Reading the interface of a nanobody designed against ribosomal protein bS6

The target is small ribosomal subunit protein bS6 from Saganbacteria: MRDYEALVILKPILTEEQVASFVARAKKKIESKNGEFVKVENMGNRKLPFRMNKHKSEKDGLFILIKFKGEGDIVFALRDDFRIQEDILRHLISHVSEDQKVLIEELEVEHVAEVKEAN

The starting binder is a nanobody, numbered sequentially along its chain: QVQLQESGGGLVQAGGSLRLSCAASGSNTFLLLWGWYRQAPGKEREFVAGIAYFGPPDYADSVKGRFTISRDNAKNTVYLQMNSLKPEDTAVYYCAVSLSWDASRIGRRPEEYDYWGQGTQVTVSS

Predicted starting complex, target first:
């Protein structure tokens, strides 16, 4: 089994029940693909590294880090599930990182690359 | 930041019951691990009970069957129901919480907790 991390940015105004529902759904999806839900961290509300213009009012996001193990297409399945959730502002799934700062920096690099390609 | 306020401590005779509460404030914080610890005079702080968002509660052997940890997520509050109290249960009881949960750790080590309450005294007389 391979080790993965998902960094998920949620709307900052979600209730604790809504955040809990997101985490439970992610856990269920991981386990449905014979994965292992290893760790979750509430990293708290943080300023977004780049403004996400879906609704110009979004200046902050709630950062949730999930560590999990899996094989096969678990990453693809989880990404597909995240894409349909309106409460998720952004997500990044990658192989194991030693530091959440590295994941945040990788998210910034991907965002900048997306902007450059659109131009 | 998370602030914790314990309540419900006091003096009780052996065989009696108490219910401790720990209210967390900082209303947009999703807590993943709750624990109760205790410290008697001259002793190290010891684990009593813990409960993660995604798992069964865990108890120290000395309290198993007598104490029950529970939580009310709507109120951001964790409880410790203490039944069949013994003089050995006399201690300051501390609430602790974490913003993370790890499947390989069940909340028994103090370093797993990010925030601690100020403590509430429980005294069990003979």
């Amino acid at each position: 089994m391979r080790d993965y991390e998902a960094l998920v940015i949620l709307k900052p105004i979600l209730t604790e029940e809504q955040v809990a529902s997101f985490v439970a759904r992610a856990k269920k999806k991981i386990e449905s693909k014979n994965g292992e839900f290893v760790k979750v961290e509430n990293m708290g509300n943080r300023k977004l590294p780049f403004r996400m213009n879906k609704h110009k009012s979004e200046k902050d996001g709630l950062f949730i880090l999930i560590k999990f193990k899996g094989e096969g297409d678990i990453v693809f399945a989880l990404r597909d599930d995240f894409r349909i959730q309106e409460d998720i502002l952004r997500h990044l799934i990658s192989h194991v990182s030693e530091d959440q700062k590295v994941l945040i920096e990788e998210l910034e690099v991907e965002h900048v690359a997306e902007v450059k390609e659109a131009n | 930041q998370v602030q914790l306020q314990e309540s419900g401590g006091g003096l009780v005779q052996a065989g009696g019951s108490l219910r401790l509460s720990c209210a967390a404030s900082g209303s947009n914080t999703f807590l993943l691990l709750w624990g109760w610890y205790r410290q008697a005079p001259g002793k190290e702080r010891e684990f009593v009970a813990g409960i993660a968002y995604f798992g069964p509660p865990d108890y120290a052997d000395s309290v198993k069957g007598r104490f029950t940890i529970s939580r009310d997520n709507a109120k951001n509050t964790v409880y410790l129901q203490m039944n069949s109290l013994k003089p050995e249960d006399t201690a300051v009881y501390y609430c602790a919480v974490s913003l993370s949960w790890d499947a390989s750790r069940i909340g028994r080590r103090p370093e797993e907790y990010d925030y601690w309450g100020q403590g509430t005294q429980v005294t069990v007389s003979s």

The site pairs a target helix, carrying Glu16, Val19, Ala20, Val23 and Lys27, with a strand whose backbone is open to hydrogen bonding. The binder's CDR3 loop runs along that strand, with Leu99, Trp101 and Ala103 bonding backbone to backbone with target Asn42, Val40 and Val38, respectively. Phe30 of CDR1 and Phe54 of CDR2 lie against the helix.

All structures and binding effects here are computed, not measured, and may be mistaken. Each trial modifies the current lead, the best design so far, and only improvements carry forward.

In trial 1, Thr29Leu/Leu99Thr/Ala103Ser is predicted to loosen binding greatly. Binder Thr29 only grazes the target, whereas Leu99 and Ala103 rest against target Asn42 and Val38. The variant has no reliable modelled placement. More polar side chains may unsettle the strand pairing, but no single substitution can be blamed.

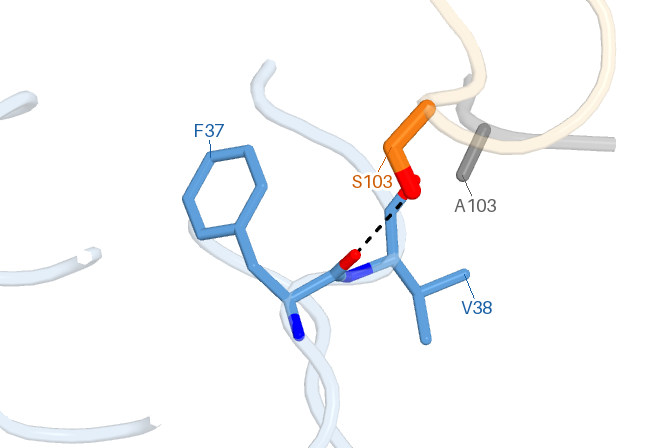
Ala103Ser is shown near target Phe37 and Val38, with the old side chain gray, the new one orange and target residues blue. Throughout, dashed lines are the polar contacts of just the one model drawn; only those that persist from model to model count as bonds in the text.

In trial 2, Trp34Tyr/Pro57Thr/Gly107Pro produces a large loss in predicted binding. None of the original residues, one in each binder loop, steadily touches the target, and the variant's position is uncertain, so contacts offer no explanation. Moving prolines into or out of loops may change their shape.

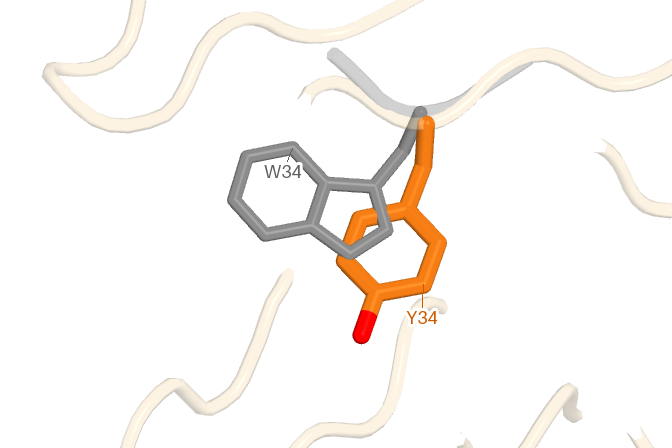
Trp34Tyr is shown on the earlier design's pose, with no target residue near enough to draw.

In trial 3, the Asn28Arg/Tyr53Val/Ser100Gly variant's modelled grip is far looser than before. In the current lead, Asn28 brushes target Asn45, Tyr53 covers target Ala20, and Ser100 meets target Glu41. No dependable complex emerges afterward. One possibility is that glycine makes the pairing stretch of CDR3 too flexible.

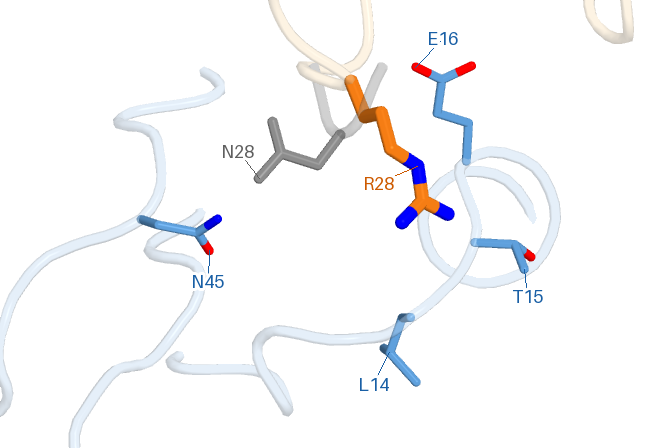
Asn28Arg is overlaid on the earlier pose, near target Leu14, Thr15, Glu16 and Asn45.

In trial 4, Phe30Leu/Leu32Arg/Phe54Ala strongly destabilizes the predicted complex. Binder Phe30 sits on target Val19, Ala20 and Val23, Leu32 on target Val40, and Phe54 on target Val23, Lys27 and Phe37. The new contacts are uncertain, but removing aromatic rings and adding a charge plausibly suits this largely nonpolar patch poorly.

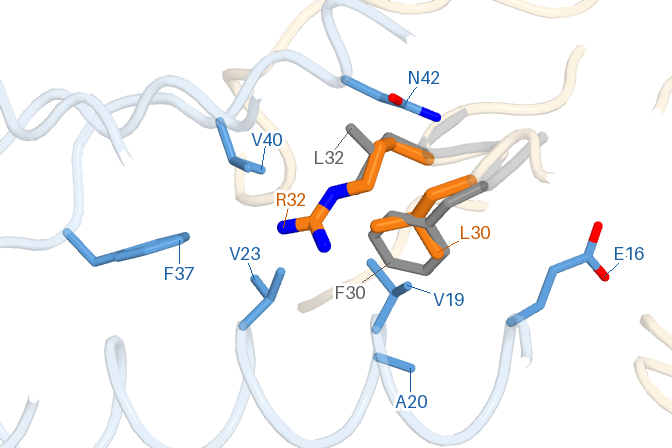
Phe30Leu and Leu32Arg are overlaid on the earlier pose, near target Val19, Ala20, Val23 and Val40.

In trial 5, predicted binding after Ser27Lys/Thr29Tyr/Ser100Ile deteriorates sharply. Binder Ser27 has no lasting contact, Thr29 skims target Glu16 and Asn42, and Ser100 lies against target Glu41. Every replacement is larger, so crowding is possible, although the variant cannot be placed well enough to tell.

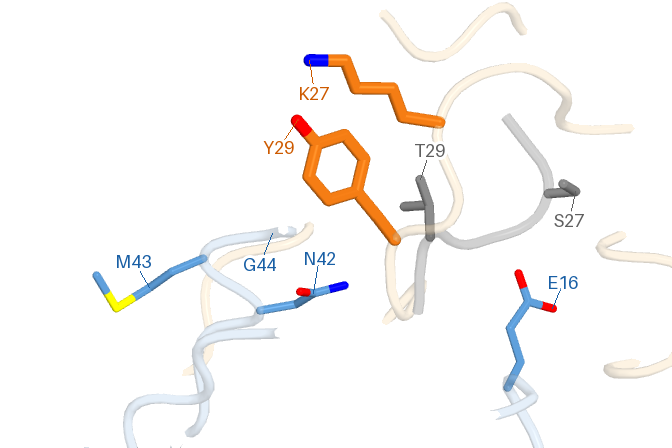
Thr29Tyr and Ser27Lys are overlaid on the earlier pose, near target Glu16, Asn42, Met43 and Gly44.

Engineered into the current lead in trial 6, Phe30Tyr/Leu32His/Tyr53Ile is expected to weaken binding severely. The original side chains cover the target helix and Val40, and the variant finds no convincing fit. The added hydroxyl and imidazole may be costly to bury on a surface made mostly of hydrocarbon.

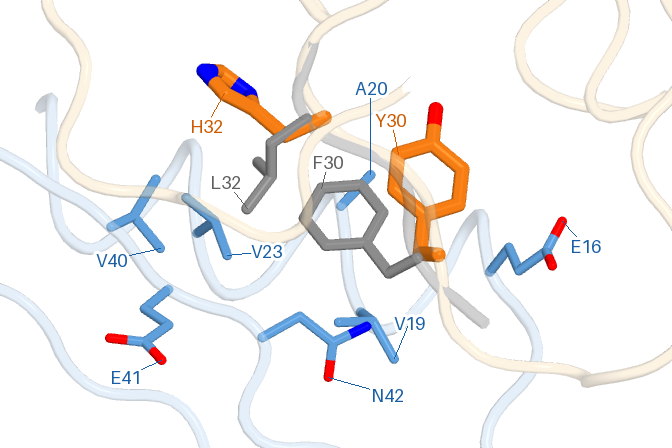
Phe30Tyr and Leu32His are overlaid on the earlier pose, near target Val19, Ala20, Val23 and Val40.

In trial 7, Asn28Gly/Tyr53Thr/Phe54Trp produces a loss in computed binding. Binder Gly28 gains a backbone hydrogen bond to target Asn42, and Trp54 keeps the phenylalanine's partners while reaching target Val40. However, Thr53 gives up target Ala20, and binder Trp101 stops packing against Val40. The larger ring may compete with Trp101 for space.

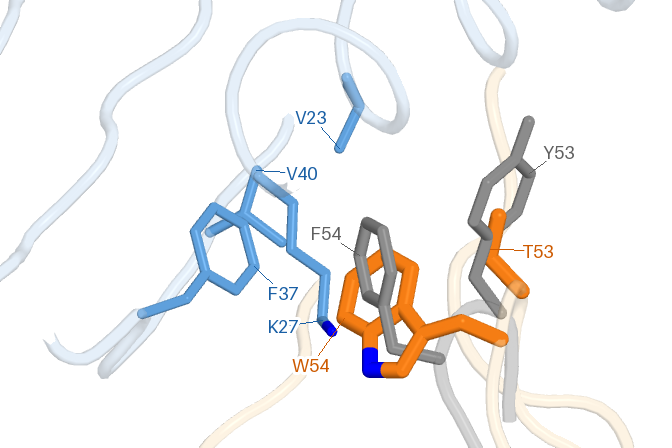
Phe54Trp and Tyr53Thr are shown with target Val23, Lys27, Phe37 and Val40, the old binder laid onto the new pose.

In trial 8, the Trp101Met variant's predicted hold is far weaker. The binder's tryptophan lies against target Phe37 and Val40 while its backbone bonds to Val40. With methionine, no clear binding arrangement remains, suggesting that a slender, flexible chain cannot stand in for the broad indole ring.

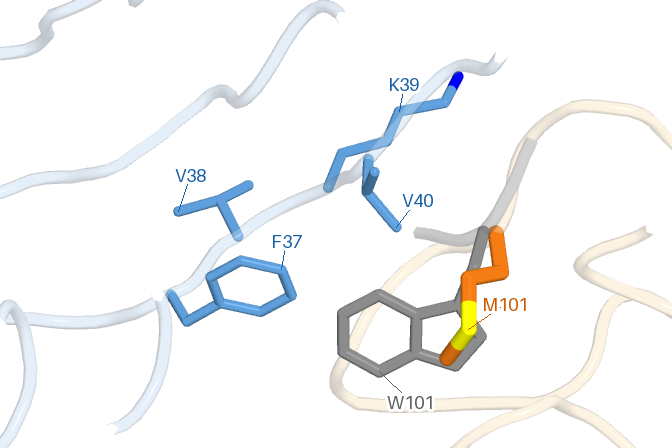
Trp101Met is shown beside target Phe37, Val38, Lys39 and Val40.

In trial 9, Trp101Phe greatly destabilizes the modelled complex. Binder Phe101 retains both the packing against target Phe37 and Val40 and the backbone bond, so the contacts do not explain the loss. Aromatic character alone seems insufficient, and the indole's size or shape may matter.

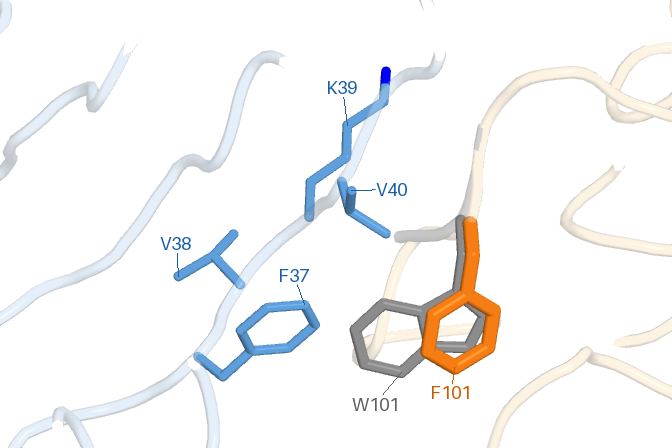
Trp101Phe is shown beside target Phe37, Val38, Lys39 and Val40.

In trial 10, predicted binding after Ala52Ser improves. Neither alanine nor serine at this CDR2 position steadily contacts the target. The effect is presumably indirect, perhaps through the hydroxyl steadying the loop that carries binder Phe54. This variant replaces the starting design as the current lead.

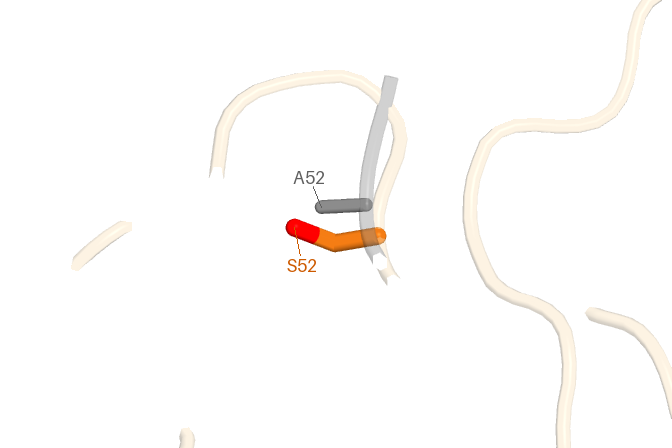
Ala52Ser is shown with no target residue close enough to draw.

Built onto the Ser52 design in trial 11, Trp34Tyr/Tyr53Arg/Trp101Ile is predicted to loosen binding greatly. It removes the binder rings that meet target Ala20, Phe37 and Val40, and alters position 34, which has no steady contact. The resulting interface is unresolved. Earlier trials make the loss of Trp101 a likely contributor.

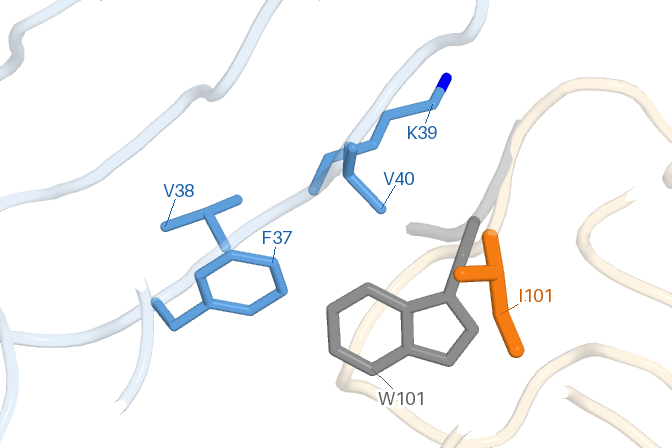
Trp101Ile is shown beside target Phe37, Val38, Lys39 and Val40.

Introduced alone in trial 12, Tyr53Arg produces essentially no net change in predicted binding. Where tyrosine rests on target Ala20, arginine only brushes Ala20 and Glu16, and binder Ala103 shifts its packing from target Val38 to Phe37. The ring at position 53 appears dispensable, but the substitution is not kept.

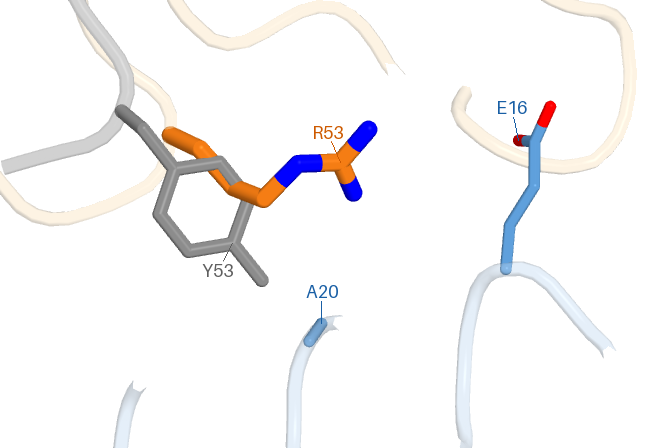
Tyr53Arg is shown near target Glu16 and Ala20.

In trial 13, the Leu33Ala/Tyr53Arg/Gly55Val variant's modelled grip is tighter than before. Binder positions 33 and 55 make no steady target contact before or after, Arg53 just reaches target Ala20, and Trp101 loses its packing against target Val40. These contacts do not account for the gain. Since Tyr53Arg alone is neutral, one or both of its companions probably contribute, perhaps by adjusting loop shape. All three join Ser52 in the current lead.

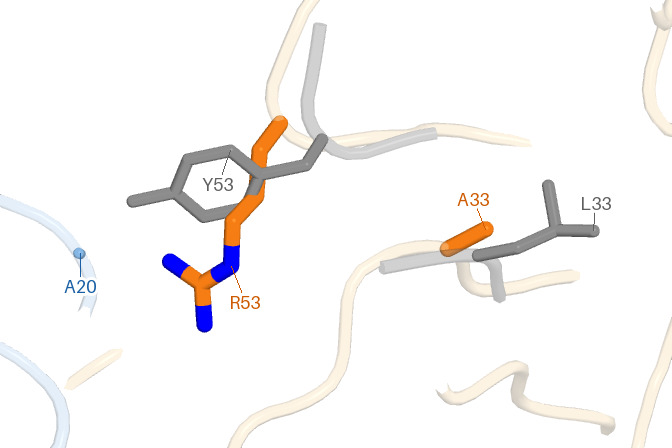
Tyr53Arg and Leu33Ala are shown with target Ala20.

In trial 14, Leu32Tyr/Leu99Tyr/Trp101Leu severely destabilizes the computed complex. In the current lead, Leu32 meets target Val40 and Glu41, Leu99 pairs with target Asn42, and Trp101 leans on target Phe37. The variant has no trustworthy placement. Enlarging the leucines while shrinking the tryptophan may spoil the fit along the strand.

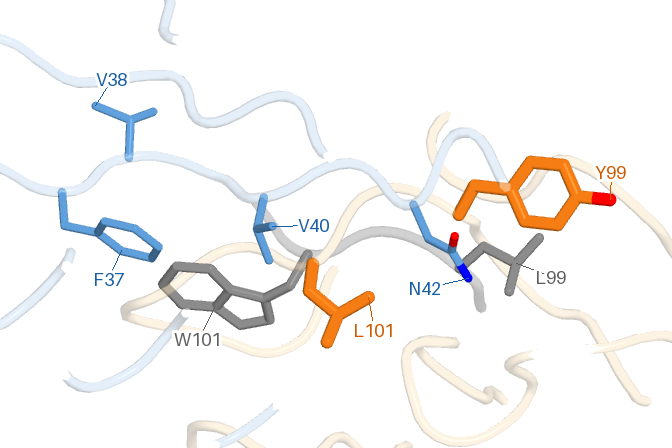
Trp101Leu and Leu99Tyr are shown with target Phe37, Val38, Val40 and Asn42.

In trial 15, expected binding after Thr29Arg/Leu32Thr/Ser100Lys falls steeply. Binder Thr29 now hydrogen bonds to target Glu16, while Leu32 and Ser100 both touch target Glu41. Positive charges near these glutamates look attractive, yet no well-defined complex results. The long side chains may not fit, or threonine may cover target Val40 poorly.

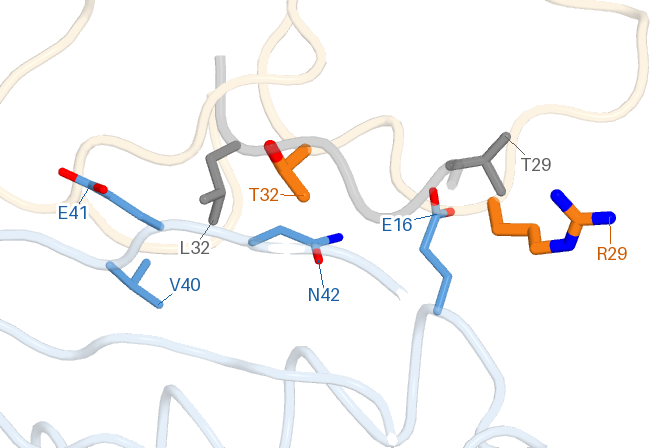
Leu32Thr and Thr29Arg are shown with target Glu16, Val40, Glu41 and Asn42.

In trial 16, Trp101Ile alone is predicted to loosen binding. Isoleucine keeps the backbone bond to target Val40 but loses target Phe37, which binder Ala103 now touches. Binder Arg53 gains a salt bridge to target Glu16, while binder Asn76 loses its hydrogen bond there and Asp102 leaves target Lys39. The new contacts apparently fail to make up for those lost.

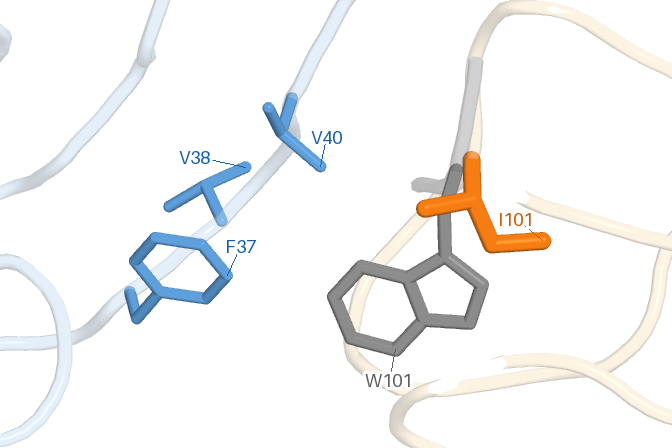
Trp101Ile is shown beside target Phe37, Val38 and Val40.

The best design overall comes from trial 13. It carries Leu33Ala/Ala52Ser/Tyr53Arg/Gly55Val, has a confidently modelled interface, and is predicted to bind far better than the start.

Its sequence is: QVQLQESGGGLVQAGGSLRLSCAASGSNTFLLAWGWYRQAPGKEREFVAGISRFVPPDYADSVKGRFTISRDNAKNTVYLQMNSLKPEDTAVYYCAVSLSWDASRIGRRPEEYDYWGQGTQVTVSS

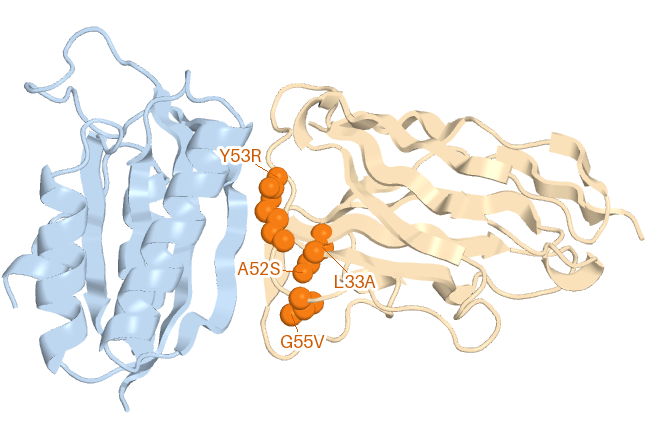
The whole final complex is shown with the target pale blue, the binder pale orange and the side chains that differ from the start as orange spheres.

The predictions favor a binder that pairs with the target strand through the backbones of Leu99, Trp101 and Ala103 and covers the neighboring nonpolar surface. The clearest side-chain preference is tryptophan at 101, against target Phe37, since methionine, phenylalanine and isoleucine each do worse. Aromatic Phe30 and Phe54 on the helix, aliphatic Leu32 on target Val40 and small Ser100 beside target Glu41 also appear worth keeping, though that evidence comes from combined substitutions. Polar binder residues complete the interface, with Asn28 bonding to target Asn42, and Thr29 and framework Asn76 to target Glu16.

The predictions argue against combinations that shrink this hydrophobic core or put polar or charged groups into it. They favor preserving it and adjusting nearby loop positions with little direct contact, as with Ser52 and the combination of Ala33, Arg53 and Val55. Even so, as Trp34Tyr/Pro57Thr/Gly107Pro suggests, a lack of target contact does not make a position safe to change.